The target is a DUF6894 domain-containing protein.

Target sequence: MPRFFFHIRTRDGQLLKDPEGQECANLQVVEDDAMASAKEILAEGLLAGKPLLTGNSFEIFDERDVLVLEFPFSRAAEKPGARP

Starting antibody Fv, numbered sequentially along each chain: VH: EVQLVQSGAEVKKPGESLKISCKGSGYHYYARALGWVRQMPGKGLEWMGIIAHLDDDTRYSPSFQGQVTISADKSITTAYLQWSSLKASDTAMYYCARIPLLLGDAPDYWGQGTLVTVSS VL: DIVMTQTPLSSPVTLGQPASISCRSSQSLVDDDGETVLSWLQQRPGQPPRLLIYKVSNRASGVPDRFSGSGAGTDFTLKISRVEAEDVGVYYCMQILKMTFTFGGGTKVEIK

Predicted structure:
Amino acid sequence: MPRFFFHIRTRDGQLLKDPEGQECANLQVVEDDAMASAKEILAEGLLAGKPLLTGNSFEIFDERDVLVLEFPFSRAAEKPGARP
Amino acid sequence: EVQLVQSGAEVKKPGESLKISCKGSGYHYYARALGWVRQMPGKGLEWMGIIAHLDDDTRYSPSFQGQVTISADKSITTAYLQWSSLKASDTAMYYCARIPLLLGDAPDYWGQGTLVTVSS
Amino acid sequence: DIVMTQTPLSSPVTLGQPASISCRSSQSLVDDDGETVLSWLQQRPGQPPRLLIYKVSNRASGVPDRFSGSGAGTDFTLKISRVEAEDVGVYYCMQILKMTFTFGGGTKVEIK
């Protein structure tokens, strides 16, 4: 199964490398995983008092070091989700 | 597979420093928090604190604030629990646990534990 | 601090019989999203804890359906419908309201 590396580009331009990577069957699974993971990061950041993490993004690379998906965390933001 | 592998058992004297580790693998390290739990011999579980891996933000239980330092080295997906000066009352089993915030903040995977013995 | 009080402290049970463990919190465990953040852990002898139940009644992956959780407000219950030998251990309730984590004192389940 192909492996993809979910690096994080921070708002200030730093690249936080994913040293392990994740096995994903295809790019749809990669995008679904990026959405789920970004939601977790945003939830964690809110509890830690860092609400500006929406300025970060995933830069996702395959095993050949080719960028296959760029996923801005703002796509995972759920500001209306505070409403029932 | 998700794994949390802790450093080995420690035997120390009062006043010595110590840093124990918890290496996570098999998941998006930045997308999960990690917590530390103390279990004194024959006693229940005590929450010590939590670290958010993206910015190394930490939150301590009031009972442990100022008593320990929680940190991480994200390049090797490893969290640390550190004492500057051990006491005999620090003798306990220490667990790390992964916390998926969207799963109701329940610690879903646990390390095997690190036994710390502090005796003179 | 939220205090979590478990009863009983020890629950000796005959194999195949039910067990019931109570947990009471000193205040409501409902978070800002309306979710009740009460979980149950199992610690078998000589092993680390393991998650059984989250958000009152949801079984974690791989947890047998003989384990069930219920409750509302400040009163919660873990039930084991038919106790098996591998169920021996200590059970903890815990709360995670606003990243303020506390554990109950634990309930030891053992075979009599």
């Amino acid at each position: 199964m192909p492996r993809f590396f979910f690096h994080i580009r921070t708002r200030d331009g730093q690249l936080l490398k994913d040293p392990e990577g994740q096995e994903c069957a295809n790019l749809q699974v990669v995008e679904d995983d990026a959405m789920a993971s970004a939601k977790e990061i945003l939830a964690e950041g809110l509890l830690a008092g860092k609400p500006l993490l929406t300025g970060n993004s995933f830069e996702i690379f395959d095993e050949r070091d080719v960028l296959v998906l760029e996923f801005p965390f703002s796509r995972a933001a759920e500001k209306p989700g505070a409403r029932p | 597979e998700v794994q949390l592998v802790q450093s080995g058992a420690e035997v120390k004297k009062p006043g010595e420093s110590l840093k124990i580790s918890c290496k996570g693998s098999g998941y998006h390290y930045y997308a999960r928090a990690l917590g530390w739990v103390r279990q004194m011999p024959g006693k229940g579980l005590e929450w010590m604190g939590i670290i958010a891996h993206l910015d190394d933000d930490t939150r301590y239980s009031p009972s442990f604030q100022g008593q320990v330092t929680i940190s991480a080295d994200k390049s090797i997906t490893t969290a640390y629990l550190q004492w500057s000066s051990l006491k005999a009352s620090d003798t306990a089993m220490y667990y790390c646990a992964r916390i998926p915030l969207l799963l109701g903040d329940a610690p879903d995977y646990w390390g095997q534990g690190t036994l710390v013995t502090v005796s003179s | 601090d939220i205090v979590m009080t478990q009863t009983p402290l020890s629950s000796p049970v005959t194999l195949g019989q039910p067990a019931s463990i109570s947990c009471r919190s000193s205040q409501s465990l409902v978070d800002d999203d309306g979710e009740t953040v009460l979980s149950w852990l199992q610690q078998r002898p000589g092993q680390p804890p393991r998650l059984l139940i989250y958000k009152v009644s949801n079984r974690a992956s791989g947890v047998p359906d003989r384990f069930s959780g219920s409750g509302a407000g400040t009163d919660f219950t873990l039930k084991i419908s038919r106790v098996e030998a591998e169920d021996v251990g200590v059970y903890y309730c815990m709360q995670i309201l606003k990243m303020t984590f506390t554990f109950g004192g634990g309930t030891k389940v053992e075979i009599k």

All structures and binding effects here come from computation, not experiment.

## Trial 1

What does heavy-chain His28Thr do in CDR-H1?

Result: Predicted affinity falls. The histidine lies against target Phe6, Gln22 and Asp33 and hydrogen-bonds to Asp33. Threonine may fill this site poorly, but the variant cannot be placed reliably. The starting design remains the baseline.

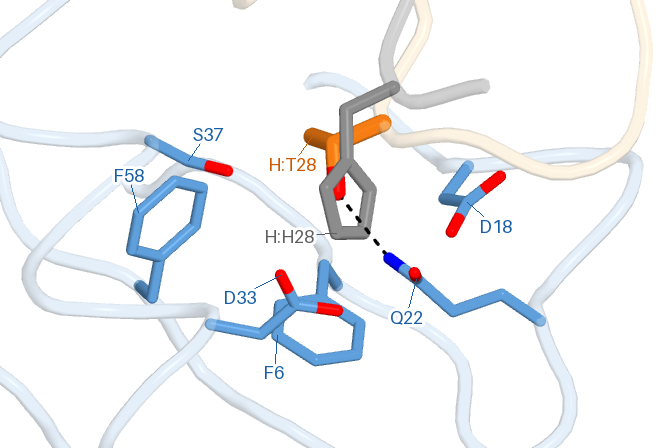
Heavy-chain His28Thr near target Phe6, Gln22 and Asp33, with the old side chain gray, the new one orange and target residues blue. Here and below, any dashes link polar atoms that lie close in one sampled model; the description keeps to bonds found in a majority of the models.

## Trial 2

How does heavy-chain Tyr27Ser in CDR-H1 fare with heavy-chain Leu101Tyr in CDR-H3?

Result: The variant is a poorer predicted binder and is dropped. In the baseline, the Tyr27 backbone hydrogen-bonds to target Gln22, while Leu101 contacts target Glu40, Glu44 and Leu47. The new pose is uncertain, and either mutation could be responsible.

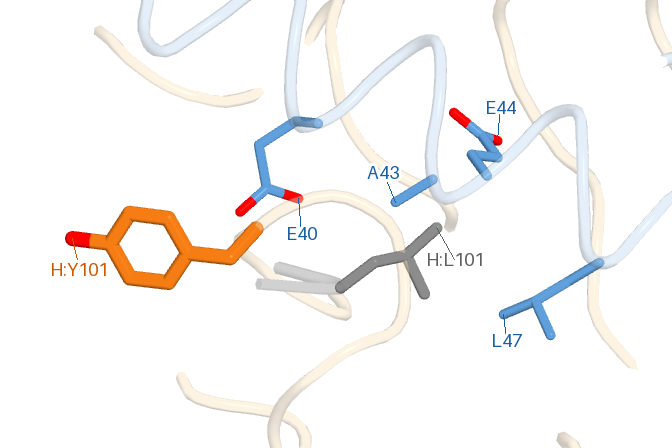
Heavy-chain Leu101Tyr, overlaid on the baseline pose beside target Glu40, Glu44 and Leu47.

## Trial 3

What happens with heavy-chain His28Leu?

Result: Predicted affinity rises, making this the baseline. Position 28 keeps target Phe6 and exchanges Gln22 and Asp33 for Asp18 and Phe58. Nonpolar packing against two aromatic rings probably outweighs losing the hydrogen bond and heavy-chain Ala31's contact with target Ile41.

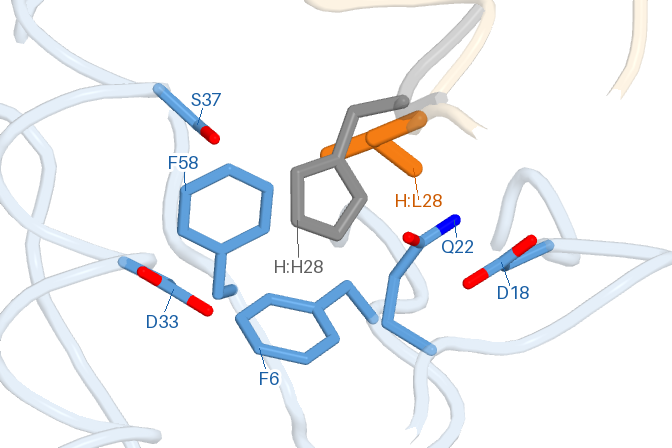
Heavy-chain His28Leu among target Phe6, Asp18, Asp33 and Phe58.

## Trial 4

What about heavy-chain Tyr30Met and Ala31Tyr, neighbors in CDR-H1?

Result: Predicted affinity falls sharply, and neither is kept. Baseline Tyr30 rests on target Ile8 and Leu16 and hydrogen-bonds to the Lys17 backbone, while Ala31 meets target Ser37. Tyrosine may be too bulky for the alanine's place, though there is no dependable pose to confirm it.

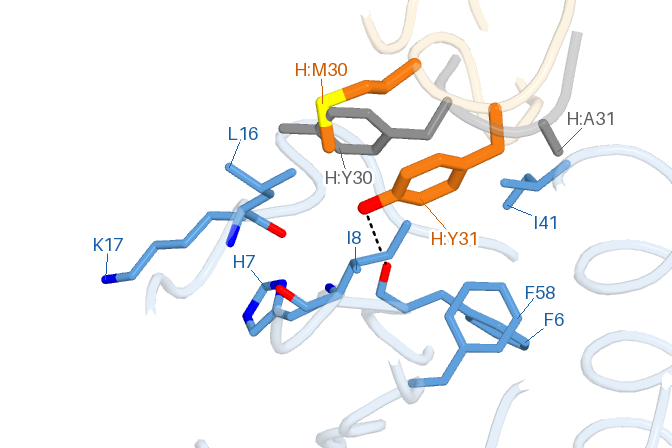
Heavy-chain Tyr30Met and Ala31Tyr near target Ile8, Leu16, Lys17 and Ile41.

## Trial 5

How does CDR-H3 respond to heavy-chain Leu101Phe?

Result: This is a better predicted binder and the new baseline. Like leucine, phenylalanine touches target Glu44 and Leu47 and hydrogen-bonds through its backbone to Glu40, but its ring may cover the helix more fully. Elsewhere, heavy-chain Ala31 regains target Ile41, heavy-chain Asp57 gains a salt bridge to target Lys50, and heavy-chain Arg59 moves its hydrogen bond from the backbone of target Leu47 to that of Ala48.

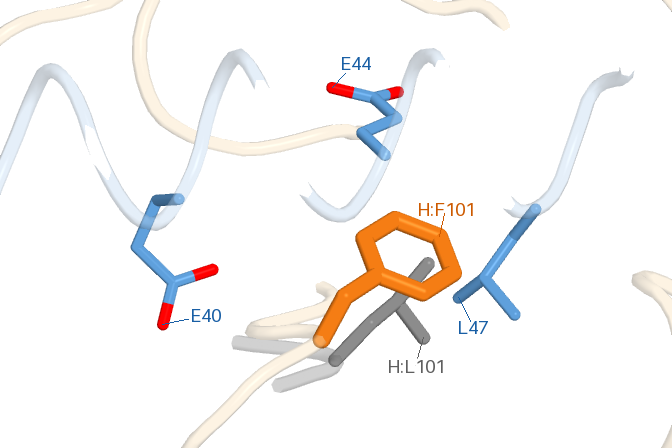
Heavy-chain Leu101Phe beside target Glu40, Glu44 and Leu47.

## Trial 6

What follows from heavy-chain Leu102Asp in CDR-H3 with light-chain Met99Leu in CDR-L3?

Result: Predicted affinity falls, so the baseline stands. Asp102 keeps the backbone hydrogen bond to target Glu40 but loses leucine's packing with Lys39 and Ala43, and puts a negative charge beside Glu40. That seems the likelier cause, since light-chain position 99 touches target Leu47 either way.

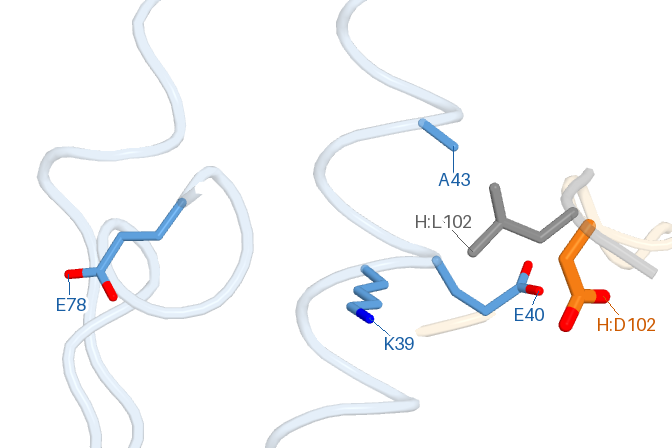
Heavy-chain Leu102Asp near target Lys39, Glu40 and Ala43.

## Trial 7

What does heavy-chain Tyr30Ile do?

Result: Predicted affinity is essentially unchanged, and the baseline keeps tyrosine. Isoleucine preserves the packing with target Ile8 and Leu16 without the hydrogen bond to the Lys17 backbone, suggesting that this bond is dispensable.

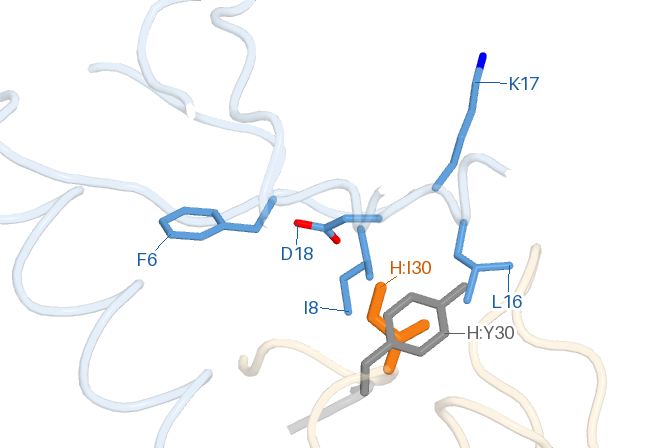
Heavy-chain Tyr30Ile beside target Ile8, Leu16 and Lys17.

## Trial 8

What is the effect of heavy-chain Leu102Gly?

Result: It gives a poorer predicted binder, so leucine stays. Leucine lies along target Lys39, Glu40 and Ala43, with a backbone hydrogen bond to Glu40, whereas glycine holds no lasting contact. Removing the side chain probably costs packing and may loosen the loop.

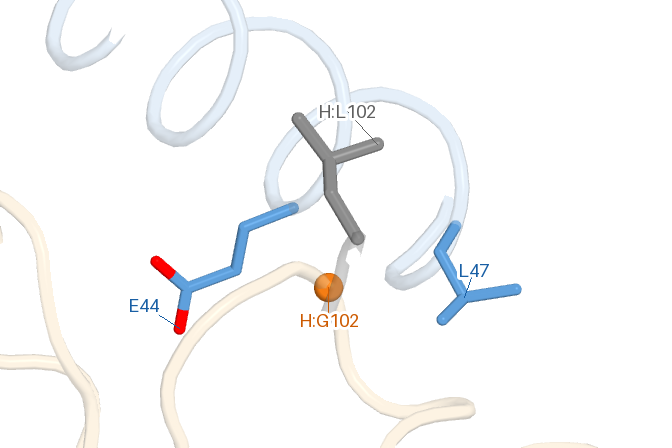
Heavy-chain Leu102Gly near target Glu44 and Leu47, with the earlier binder overlaid on the new pose.

## Trial 9

What if heavy-chain Tyr30Ile comes with light-chain Asp31Asn in CDR-L1?

Result: Predicted affinity rises, and both enter the baseline. Ile30 again meets target Ile8 and Leu16, while light-chain position 31 has no stable contact before or after. Since Tyr30Ile alone is neutral, Asp31Asn or the combination appears to matter, perhaps indirectly.

The binder shifts, giving heavy-chain Arg32 a salt bridge to target Glu40 and heavy-chain Leu54 a contact with target Leu53. Contacts with target Ser37 and Lys39 are lost, as is heavy-chain Phe101's hydrogen bond.

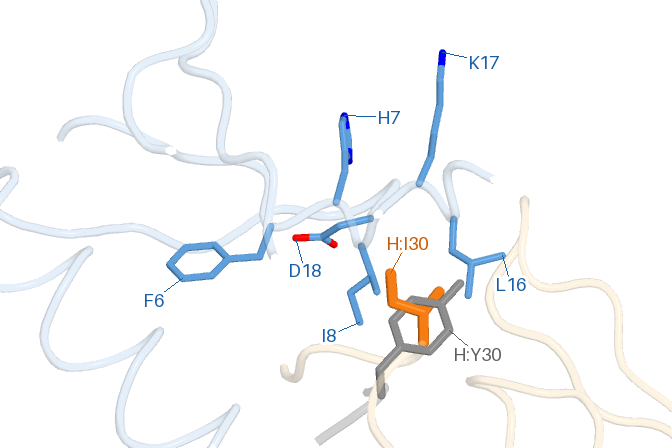
Heavy-chain Tyr30Ile among target Phe6, Ile8, Leu16 and Lys17.

## Trial 10

How do heavy-chain Ile30Trp and light-chain Met99Ile fare?

Result: The variant is a much poorer predicted binder and is discarded. Trp30 keeps target Ile8 and Leu16 and adds packing and a hydrogen bond at Lys17, while light-chain position 99 moves from target Ala48 to Leu47. The pose changes, restoring several earlier contacts but breaking heavy-chain Arg32's salt bridge to target Glu40. That loss may contribute, though the contacts do not clearly explain so large a fall.

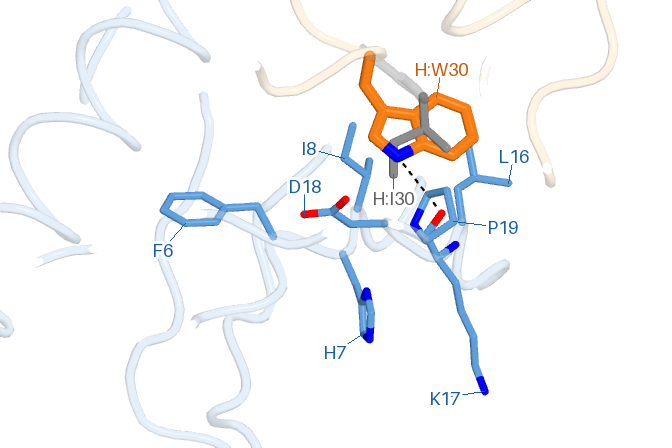
Heavy-chain Ile30Trp beside target Ile8, Leu16 and Lys17.

## Trial 11

What comes of heavy-chain Asp55Gly in CDR-H2 with light-chain Asp32Asn in CDR-L1?

Result: Predicted affinity falls steeply, and both aspartates stay. Asp55 forms a salt bridge with target Lys50, which glycine only grazes. Light-chain position 32 has no persistent contact in either form. The binder also moves and heavy-chain Arg32 loses its bridge to target Glu40, so two broken charge pairs are a plausible cause.

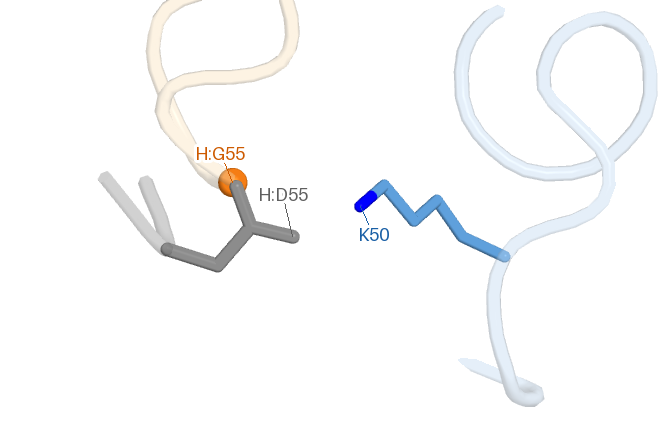
Heavy-chain Asp55Gly beside target Lys50.

## Trial 12

What do heavy-chain Ala52Phe in CDR-H2 and Pro100Ser in CDR-H3 do together?

Result: They make a better predicted binder, which becomes the baseline. Ala52 scarcely reaches target Lys50, whereas Phe52 settles against Glu44 and Ala48. Ser100 hydrogen-bonds to target Glu40, where proline has no regular partner. Heavy-chain Phe101 recovers its hydrogen bond and Leu102 its contact with target Lys39, although heavy-chain Leu54 leaves target Ile8 and Leu53. Either mutation, or both, could account for the gain.

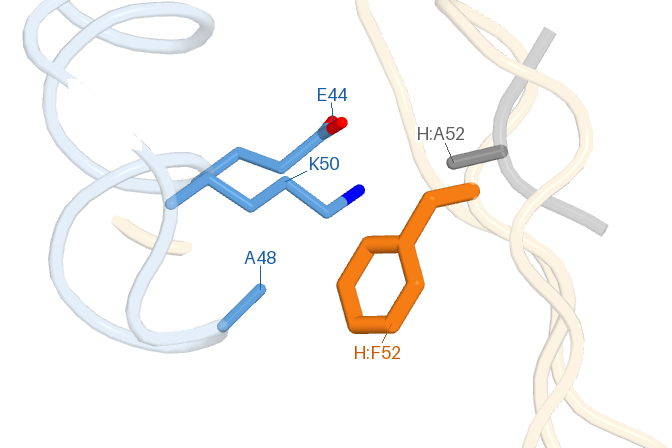
Heavy-chain Ala52Phe near target Glu44, Ala48 and Lys50.

## Trial 13

What happens with heavy-chain Tyr27Glu?

Result: Predicted affinity falls a long way, so tyrosine stays. Neither residue makes much contact: tyrosine brushes target Glu20, and glutamate Gln22. However, the pose moves and heavy-chain Leu28 loses target Phe6, Asp18 and Phe58, which new contacts with Ser37, Glu44 and Leu53 apparently cannot offset. Repulsion from the target's acidic loop may drive the shift.

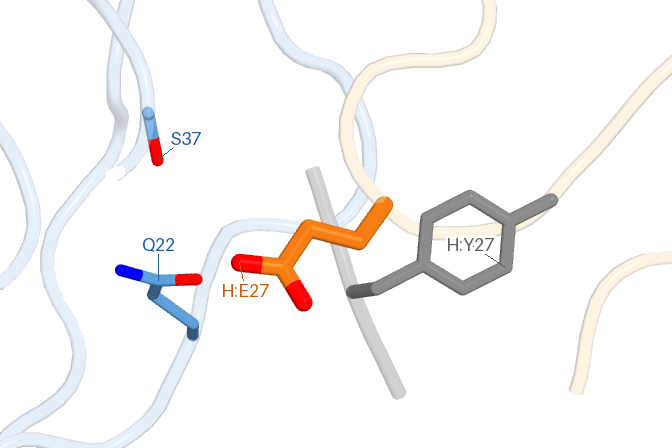
Heavy-chain Tyr27Glu with target Gln22 and Ser37.

## Trial 14

How does heavy-chain Asp105Tyr in CDR-H3 compare with the baseline?

Result: Predicted affinity holds about level, and the mutation is not adopted. Both residues touch target Leu47, so the ring finds no new partner. Heavy-chain Asp55 also comes near the similarly charged target Glu44.

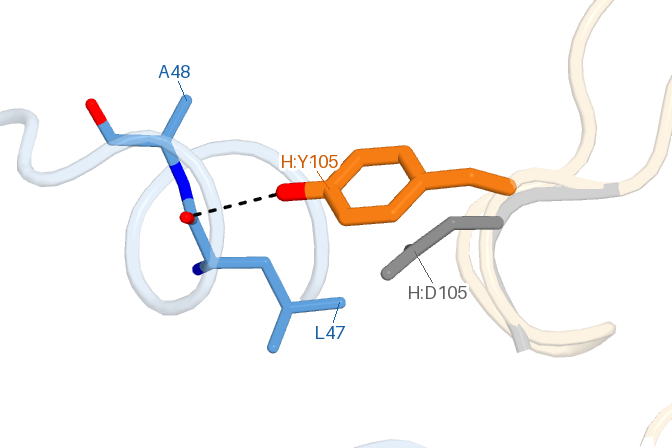
Heavy-chain Asp105Tyr beside target Leu47 and Ala48.

## Trial 15

What about heavy-chain Leu28Ile with light-chain Asp33Asn in CDR-L1?

Result: Predicted affinity rises, and both are carried forward. Ile28 retains target Phe6 and trades Asp18 and Phe58 for Gln22, while heavy-chain Leu54 regains target Leu53. Light-chain position 33 makes no sustained contact either way, though shedding a negative charge might suit this acidic target. The two contributions cannot be separated.

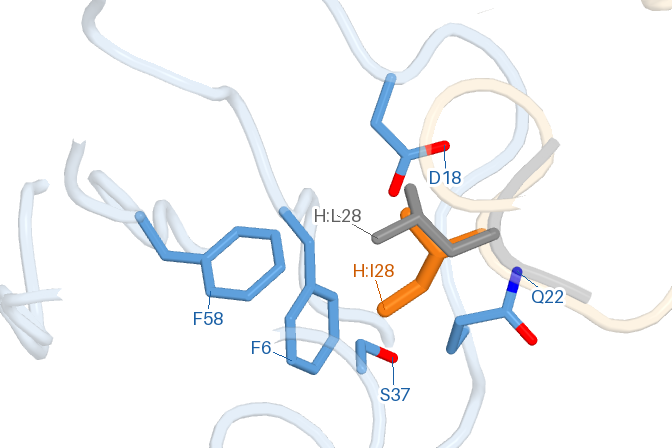
Heavy-chain Leu28Ile among target Phe6, Asp18, Gln22 and Phe58.

## Trial 16

What is the effect of heavy-chain Ala31Leu and Phe52Lys?

Result: This is a far poorer predicted binder, and the baseline holds. Ala31 sits against target Ile41, where leucine may be crowded, and lysine removes the ring that covers target Glu44 and Ala48. Both explanations are tentative because no reliable pose emerges.

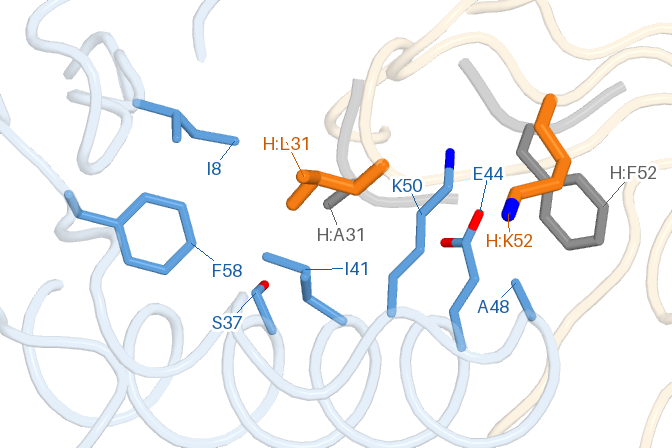
Heavy-chain Ala31Leu and Phe52Lys near target Ile41, Glu44 and Ala48.

## Trial 17

How does heavy-chain Tyr27Ile fare with the heavy-chain reversion Phe101Leu?

Result: Predicted affinity falls heavily, and neither is retained. In the baseline, the Tyr27 backbone bonds to target Gln22, and Phe101 spans target Ala43, Glu44 and Leu47. The variant's placement is uncertain. Trial 5 suggests that the reversion carries a cost, and Tyr27Ile may add to it.

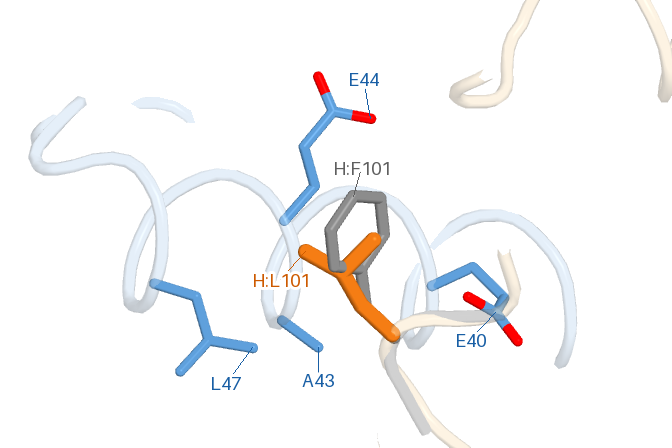
Heavy-chain Phe101Leu, overlaid on the baseline pose beside target Glu40, Ala43, Glu44 and Leu47.

## Trial 18

What do heavy-chain Arg32Lys in CDR-H1 and Ile99Arg in CDR-H3 do?

Result: The pair gives a poorer predicted binder and is set aside. Lys32 preserves the salt bridge to target Glu40. Arg99, like isoleucine, only skims target Glu40, and now Glu44 too. Indirect effects may be responsible: heavy-chain Phe101 shifts its packing from target Glu44 to Glu40, heavy-chain Leu102 loses target Lys39, and heavy-chain Asp105 approaches the negative charge of target Glu44.

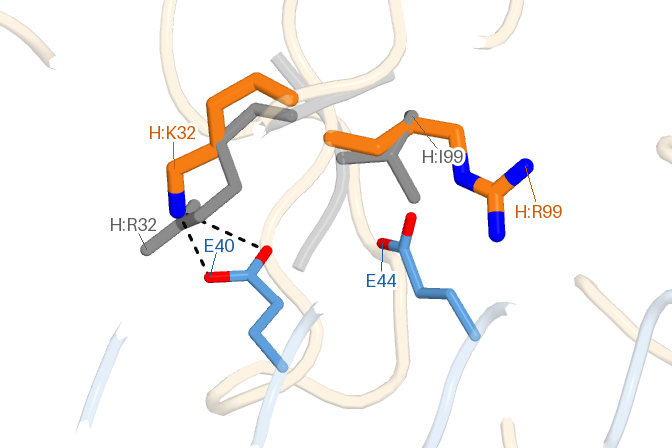
Heavy-chain Arg32Lys and Ile99Arg near target Glu40 and Glu44.

## Which design comes out best?

The design from trial 15 is a far better predicted binder than the start, with a confidently modelled interface. It carries heavy-chain His28Ile, Tyr30Ile, Ala52Phe, Pro100Ser and Leu101Phe, and light-chain Asp31Asn and Asp33Asn.

Final sequence: VH: EVQLVQSGAEVKKPGESLKISCKGSGYIYIARALGWVRQMPGKGLEWMGIIFHLDDDTRYSPSFQGQVTISADKSITTAYLQWSSLKASDTAMYYCARISFLLGDAPDYWGQGTLVTVSS VL: DIVMTQTPLSSPVTLGQPASISCRSSQSLVNDNGETVLSWLQQRPGQPPRLLIYKVSNRASGVPDRFSGSGAGTDFTLKISRVEAEDVGVYYCMQILKMTFTFGGGTKVEIK

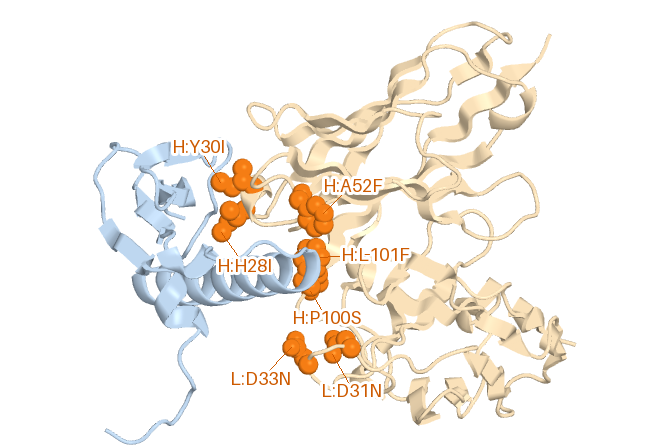
The final complex, with the target pale blue, the binder pale orange and side chains that differ from the start as orange spheres.

## What does this target want from a binder?

The predictions favor nonpolar heavy-chain packing on two surfaces. On the target's strands, leucine or isoleucine at binder position 28 meets Phe6, and isoleucine or tyrosine at 30 covers Ile8 and Leu16. Along the target helix from Lys39 to Ala48, the preference is for phenylalanine at heavy-chain 52 and 101 and leucine at 102.

Polar partners complete the favored interface: heavy-chain Arg32 and Ser100 for target Glu40, and heavy-chain Asp55 and Asp57 for target Lys50. A less acidic CDR-L1 may also help, although those mutations, like Ala52Phe and Pro100Ser, are tested only in pairs.

On the heavy chain, the predictions disfavor glutamate at 27, threonine at 28 and glycine at 102. Paired mutations also warn, less directly, against tryptophan at 30, bulk at 31, lysine at 52, glycine at 55, arginine at 99 and aspartate at 102.